Designing a minibinder against the Bacteroidota UPF0102 protein GX429_07605

Target sequence: MSAHNDIGNEGEERAQAFLREKGYKIRHTNWRTQKFELDIVAEKDGLLIVVEVKTRSTETFEHPKDAVTPKKIRKIVQATQEYILQNNWQGETRFDIISVIPSGQTFNIEHIEDAFLPPIN

Starting binder sequence: LLAEFQEVLRRSPDSEATALLREPVRTYYEAASRGEGLGRPPDEFLEELEAIVERVDDPEIREYGEIFVLLVRVNMTGLARDAAEQIRERLRRQ

Co-folded model of the target and the binder:
């Protein structure tokens, strides 16, 4: 019971640590309004980077990109539009996926940059 | 998503609206792949894209089209001087 929640929370913490080690500045974690929720909002090199964190099960047939459905993508993008407006962000935005994959007593991190739609300069 | 959207469009039966979506999706993908701009005003691109998506009857293609519009709008918010105001104006009209 608690192990399920602990795995999810630990996955998000591992994703945050990974991003900080790579030079990302974390703006918000678990950003919520009444309608919207974002896992991690970071910035790097003038980009707003919205990160969806997926903690994969041990089942071998799931691909991280396949786990993010069009309906989930719509929700993430709508939440990001609200975030941009509330926080007056004026730069470009990038959407990433981080998959946290359990490996024994540790985690493997897979970071997929531009997972949804690449920006145009 | 974009690669998935292009694949869905490639294998879908041709309708007028579905065929019209192929060019703007390809144009965005190629511009993004080369690191170039669209070569046209973003507001015009969005208006044309939205009009095409409203004509799509296929629910799967329409969903991808609507998500594509949302993603393009978010990516372009920082490119226009008054992008936040433009988004609010469009929401008021809906």
């Amino acid at each position: 019971m608690s192990a399920h929640n602990d795995i999810g929370n630990e996955g998000e913490e591992r994703a945050q640590a990974f991003l900080r080690e790579k030079g990302y500045k974390i703006r918000h974690t678990n950003w919520r309004t009444q309608k919207f929720e974002l896992d991690i909002v970071a910035e790097k090199d003038g980009l707003l980077i919205v990160v969806e964190v997926k903690t994969r099960s041990t089942e071998t047939f799931e691909h991280p990109k396949d786990a993010v459905t069009p309906k989930k993508i719509r929700k993430i993008v709508q939440a990001t539009q609200e975030y941009i407006l509330q926080n007056n962000w004026q730069g470009e935005t990038r959407f990433d996926i981080i998959s946290v994959i359990p490996s024994g007593q540790t985690f493997n991190i897979e970071h997929i940059e531009d997972a949804f739609l690449p920006p145009i300069n | 998503l974009l690669a998935e959207f292009q694949e869905v469009l490639r294998r879908s039966p041709d309708s007028e609206a579905t065929a019209l979506l192929r060019e703007p999706v390809r144009t965005y993908y190629e511009a993004a792949s080369r690191g170039e701009g669209l070569g046209r005003p973003p507001d015009e691109f969005l208006e044309e894209l939205e009009a095409i998506v409203e004509r799509v009857d296929d629910p799967e293609i329409r969903e991808y089209g609507e998500i594509f519009v949302l993603l393009v709008r978010v990516n372009m918010t920082g490119l226009a001087r008054d992008a936040a105001e433009q988004i609010r104006e469009r929401l008021r009209r809906q």

The site on the target combines a helix bearing P70, I73, R74, V77 and Q81, a strand bearing T93 and F95, and a largely hydrophobic loop from F116 to I120. The binder lays its fourth helix across all three, while its N-terminus and second helix meet the loop. All structures and binding effects here come from computation, not measurement. Mutations are always in the binder, and each variant is compared with the baseline, the best design so far.

We begin with Y28F+V74A. Binder Y28 packs against target L117 and I120 and hydrogen-bonds to the backbone of P118, while binder V74 sits against target Q81, T93 and F95. The pair is expected to hurt, and the variant has no reliable placement on the target. Phenylalanine lacks the hydroxyl and alanine fills less space, so either loss could be responsible.

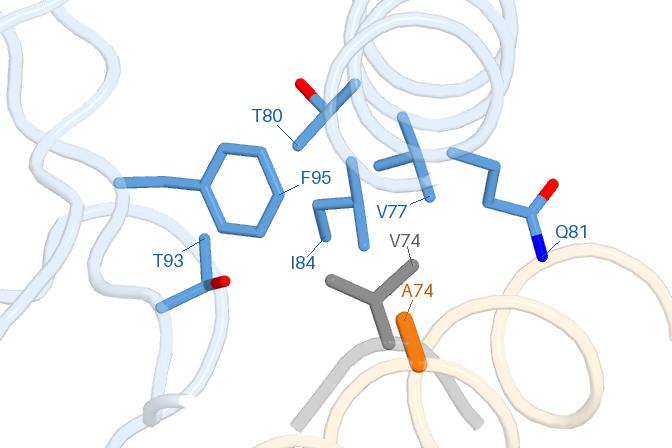
V74A, with the variant laid onto the earlier pose, shows the old side chain in gray, the new in orange, and target residues including Q81, T93 and F95 in blue. Here and below, any dashes link polar atoms that lie close in one sampled model; a bond that most other predictions lack is treated as absent in the text.

E36K reverses the charge of a binder loop residue that only grazes target I120 and N121. Predicted binding is essentially unchanged, and the baseline stays. The lysine still just brushes I120, so charge probably matters little at this peripheral spot.

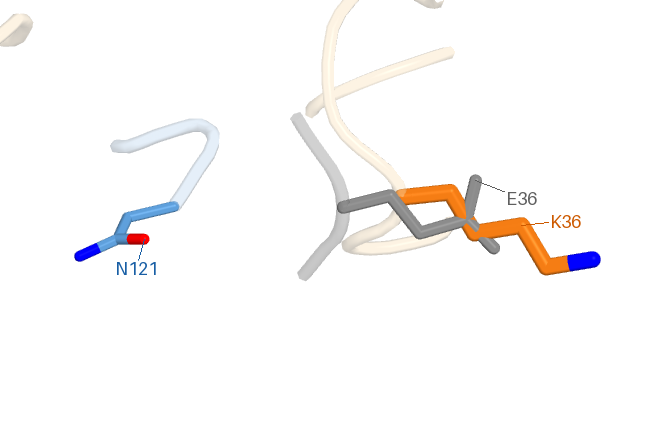
E36K is shown beside target N121.

I67L alters a fourth-helix residue that rests on target P70 and R74. This one is expected to help. Leucine keeps both contacts and adds target I73, while binder L70 and L79 pick up target V77 and T80, although a few contacts elsewhere lapse. Branching farther from the backbone probably lets leucine fit the target helix better, and it also suits a helix more than isoleucine does. I67L enters the baseline.

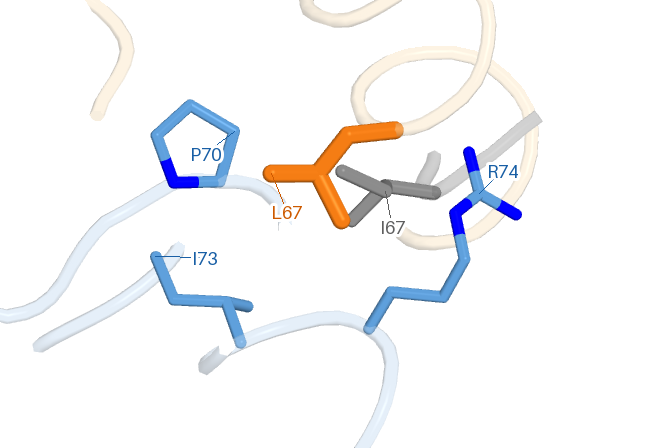
I67L is shown with target P70, I73 and R74.

M76V changes a residue on the same helix that has no persistent contact with the target. It is expected to hurt, and no dependable pose emerges. The contacts do not explain this, though a β-branched valine might disturb the helix or the binder's own packing.

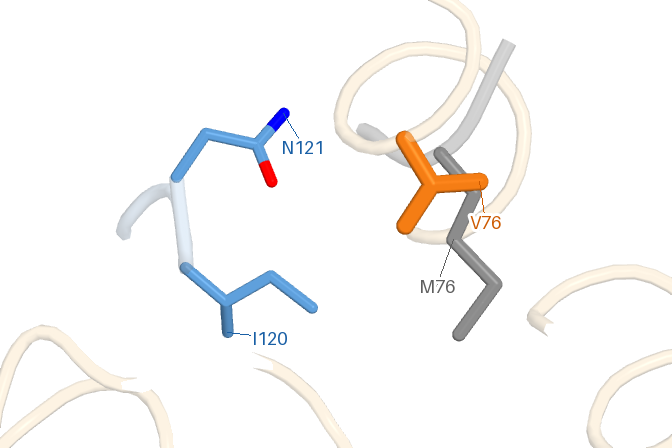
M76V is shown near target I120 and N121.

In L38R+D82A, the binder's loop leucine starts out against target I120, and its fourth-helix aspartate just reaches target Q81. The combination is expected to hurt, leaving the binder's position uncertain. A charge in place of a hydrophobic contact is a plausible cause, but this variant cannot separate the two mutations.

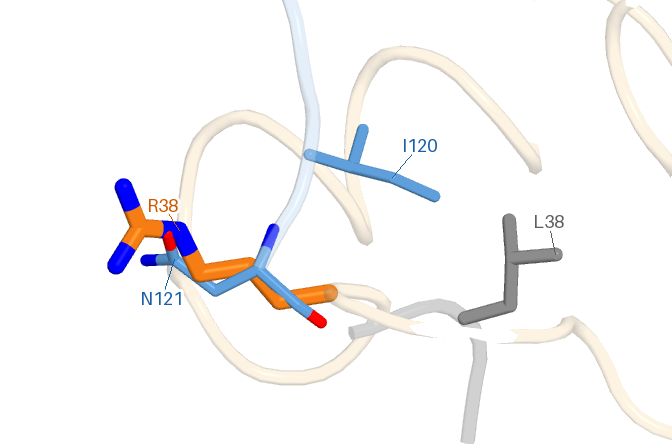
L38R is shown near target I120 and N121, with the variant laid onto the earlier pose.

Next comes L1M+N75Q. In the baseline, binder L1 only skims target A115 and F116, and binder N75 hydrogen-bonds to the backbone of target L117 and P118. Together they are expected to help, and both are carried forward. M1 packs on target I73 and F116 and makes backbone-to-backbone hydrogen bonds with A115 and F116. Q75 keeps the bond to L117 and leans on P119. The flexible methionine may seat the terminus better, but the gain belongs to the pair.

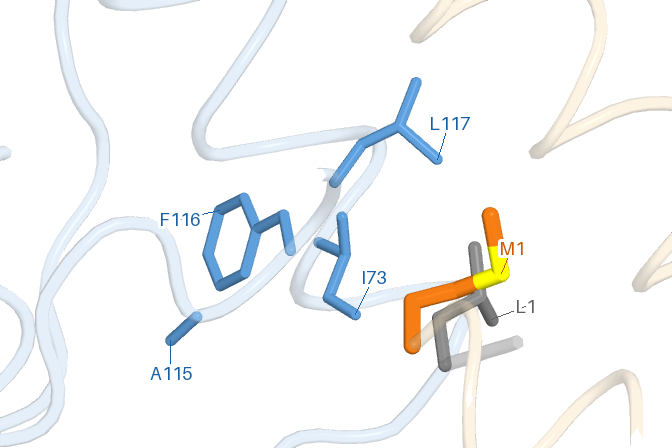
L1M is shown with target I73, A115, F116 and L117.

L70Q+E85Q places two glutamines on the fourth helix, where binder L70 lies on target R74 and V77 and binder E85 has only a glancing contact with target L85. The change is expected to hurt. Q85 now packs on target Q90, but Q70 hardly engages R74, V77 or Q78, and binder L2 loses target L117 and P118. Giving up leucine's hydrophobic cover of the target helix seems the likelier cost.

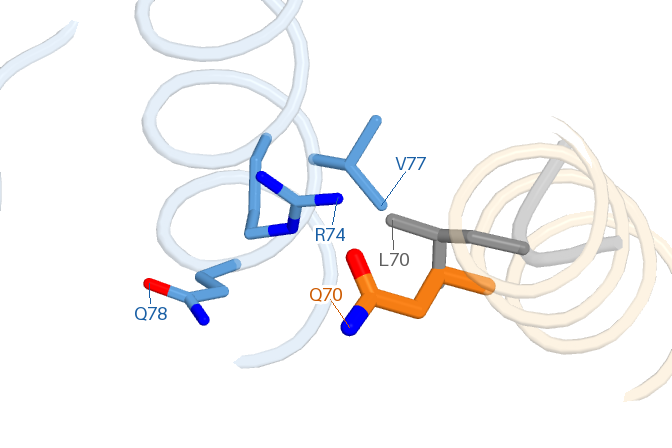
L70Q is shown with target R74, V77 and Q78.

Y28D+Y64F changes two binder tyrosines. Y28 covers target L117, P118 and I120 and bonds to the P118 backbone, while Y64 rests on target P70. This is expected to hurt badly. The pose shifts, neither new residue holds a lasting contact, and binder M1, L2 and A32 lose packing on the target loop. A short, charged aspartate is a poor substitute for a ring on that hydrophobic surface, so I suspect Y28D, though it is not isolated.

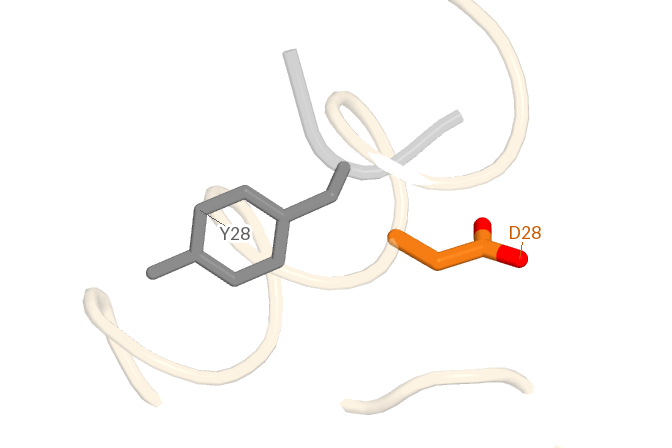
Y28D is shown with the old binder laid onto the new pose and no target residue near enough to draw.

R81L+D82A removes two adjacent charges from the fourth helix. Binder R81 packs on target I84, and binder D82 now only brushes target Q90. The pair is expected to help a great deal and becomes the baseline. L81 settles on target N88 and Q90, and A82 also packs on Q90. Elsewhere, binder G37 gains a backbone hydrogen bond to target N121, and binder E66 forms a salt bridge with target R74. Compact nonpolar side chains probably let the helix lie closer to the target's Q90 loop, though their separate shares are unknown.

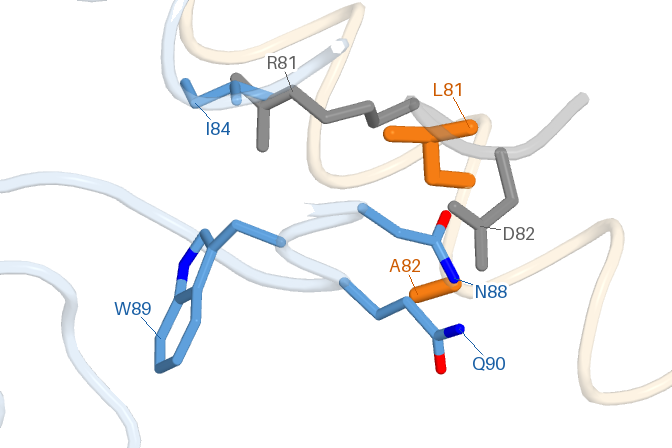
R81L and D82A are shown with target I84, N88, W89 and Q90, with the old binder laid onto the new pose.

A32V+R88E enlarges a second-helix alanine that sits on target P118 and reverses the charge of a binder arginine with no regular target contact. These mutations are expected to hurt. Neither new residue holds on to the target, and binder G37 loses its bond to target N121. Valine may be too bulky for the close approach to P118, but the charge reversal could also contribute.

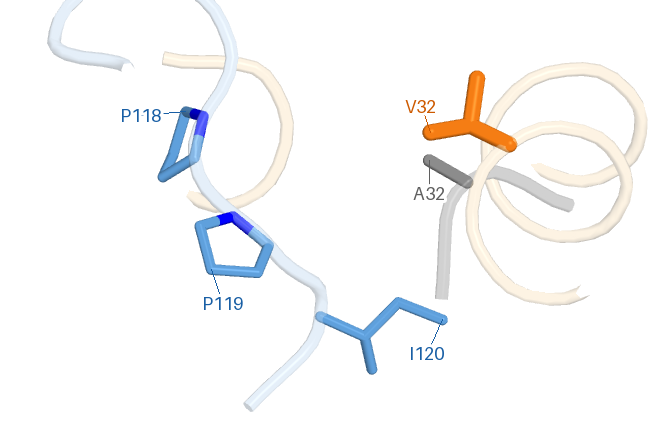
A32V is shown with target P118, P119 and I120.

L38R now appears alone, at a point where the leucine only grazes target I120. The single mutation is expected to hurt. Arginine finds no stable partner, and binder Y28 loses its packing on target L117 and I120 along with its bond to P118. The leucine may matter less for its own contact than for holding the binder's loop and Y28 in position.

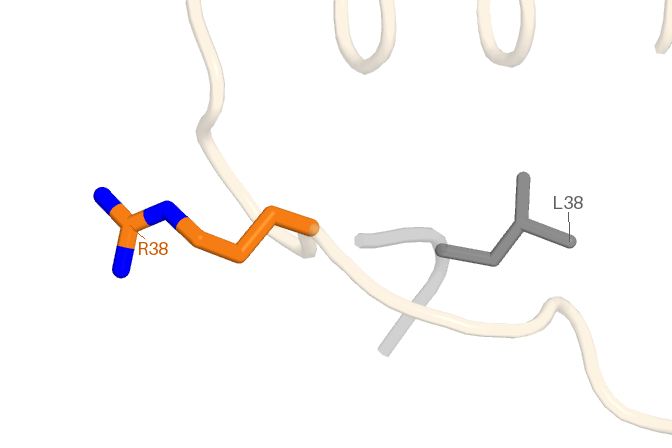
L38R is shown with the old binder laid onto the new pose and no target residue within drawing range.

L38R+E85R combines that substitution with a charge reversal at binder E85, which packs on target Q90. Here the mutations are expected to hurt severely. R85 keeps that packing and adds a hydrogen bond to Q90, but R38 merely brushes target E92, and binder Y28 loses the same contacts again. Since the penalty exceeds that of L38R alone, E85R seems to add a cost in this setting despite its new bond.

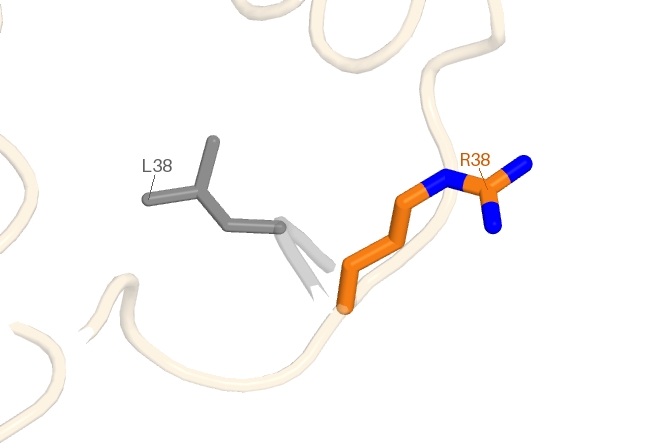
L38R, from the double mutant, is shown with the old binder laid onto the new pose and no target residue close enough to include.

Y29L replaces a second-helix tyrosine that makes no sustained contact with the target. It is expected to make little difference, and the baseline is retained. Leucine stays clear of the target too, so the ring appears dispensable here.

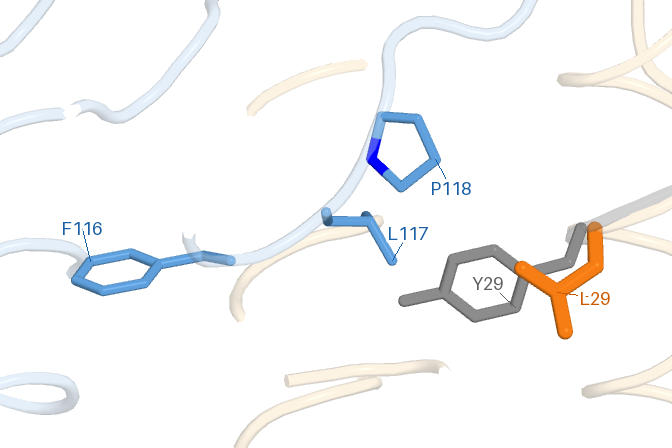
Y29L is shown near target F116, L117 and P118.

L67F puts an aromatic ring where the binder's leucine packs on target P70, I73 and R74. The substitution is expected to hurt greatly, and the binder can no longer be placed with confidence. With leucine preferred to both isoleucine and phenylalanine, shape seems to matter here, and the rigid ring is probably too large.

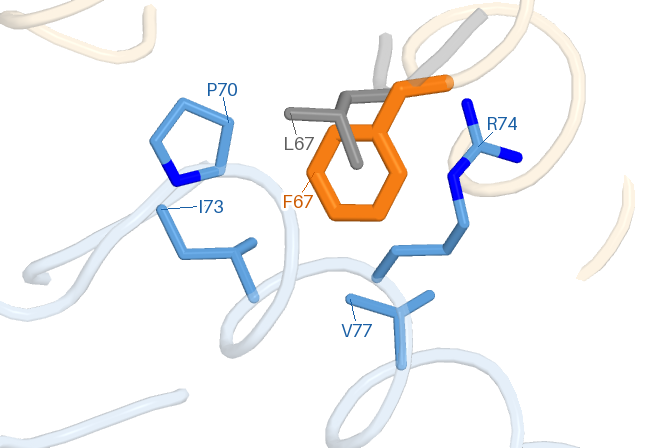
L67F is shown with target P70, I73, R74 and V77, with the variant laid onto the earlier pose.

In L71Y+E85R, binder L71 starts among target V77, F95, F116 and L117, and binder E85 against target Q90. This pairing is expected to hurt. Y71 retains only F95 and L117, R85 again bonds to Q90, and binder Y28 loses target L117. A larger ring with a polar tip may fit this hydrophobic hollow poorly, though E85R could share the blame.

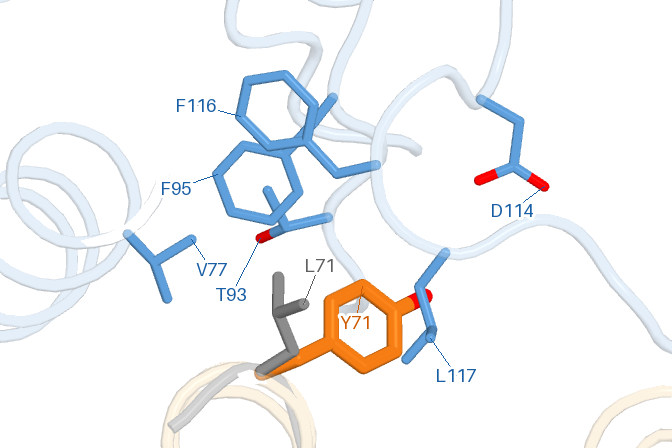
L71Y is shown with target V77, T93, F95, D114, F116 and L117.

V74E+L81I changes the binder valine lying on target Q81, T93 and F95 and the binder leucine on target N88 and Q90. It is expected to hurt heavily, with no trustworthy pose. Burying a carboxylate beside F95 is the more obvious problem, although isoleucine's branching could also disturb the helix.

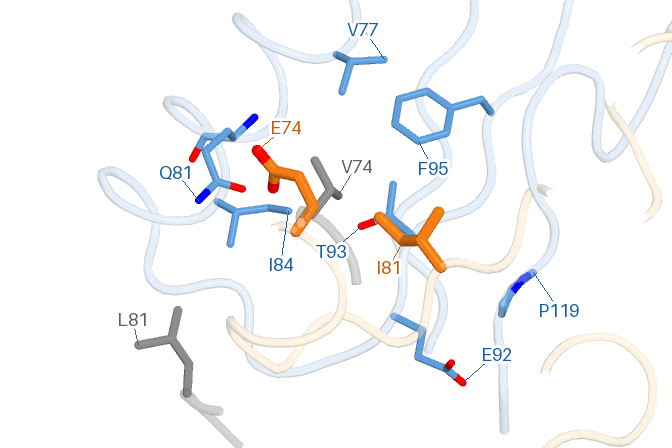
V74E and L81I are shown with target residues including Q81, I84, T93 and F95, with the variant laid onto the earlier pose.

The best design overall carries L1M+I67L+N75Q+R81L+D82A. It is predicted to bind far better than the starting binder, with a confidently modelled interface.

Final binder sequence: MLAEFQEVLRRSPDSEATALLREPVRTYYEAASRGEGLGRPPDEFLEELEAIVERVDDPEIREYGELFVLLVRVQMTGLALAAAEQIRERLRRQ

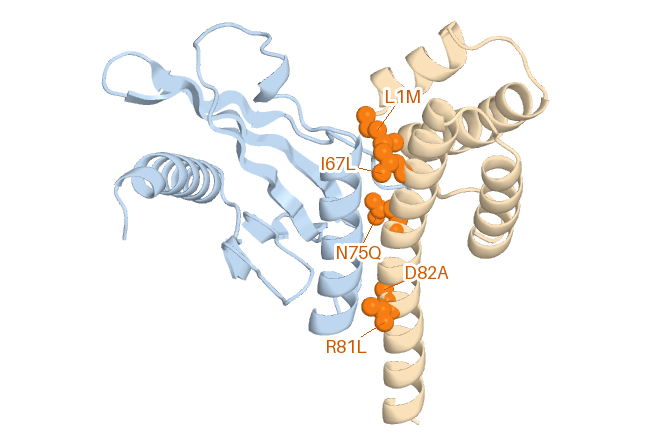
The final complex shows the target in pale blue, the binder in pale orange, and side chains that differ from the start as orange spheres.

What the predictions favor against this target is a helix presenting modest aliphatic side chains. Binder L67 fits target P70, I73 and R74, binder L71 fills the space among target V77, F95, F116 and L117, and binder V74 covers target Q81, T93 and F95. Binder L70 adds packing on target R74, which also forms a salt bridge with binder E66. Farther along, the nonpolar pair L81 and A82 suits the target's Q90 loop. Polar groups serve where they have partners: in the final model, binder Q75 bonds to the backbone of target T93, and binder T77 to target Q81.

Along target F116 to I120, the predictions favor methionine at the binder's N-terminus, chosen together with Q75, a tyrosine at 28 that both packs and hydrogen-bonds, and a small residue at 32. Binder positions 29 and 36 tolerate the changes tried. The clearest things to avoid are phenylalanine at 67, arginine at 38 and valine at 76, each unfavorable on its own. Evidence from paired mutations also argues, less firmly, against shrinking or charging 74, replacing Y28, adding bulk at 32 or 71, making 70 polar, and placing arginine at 85.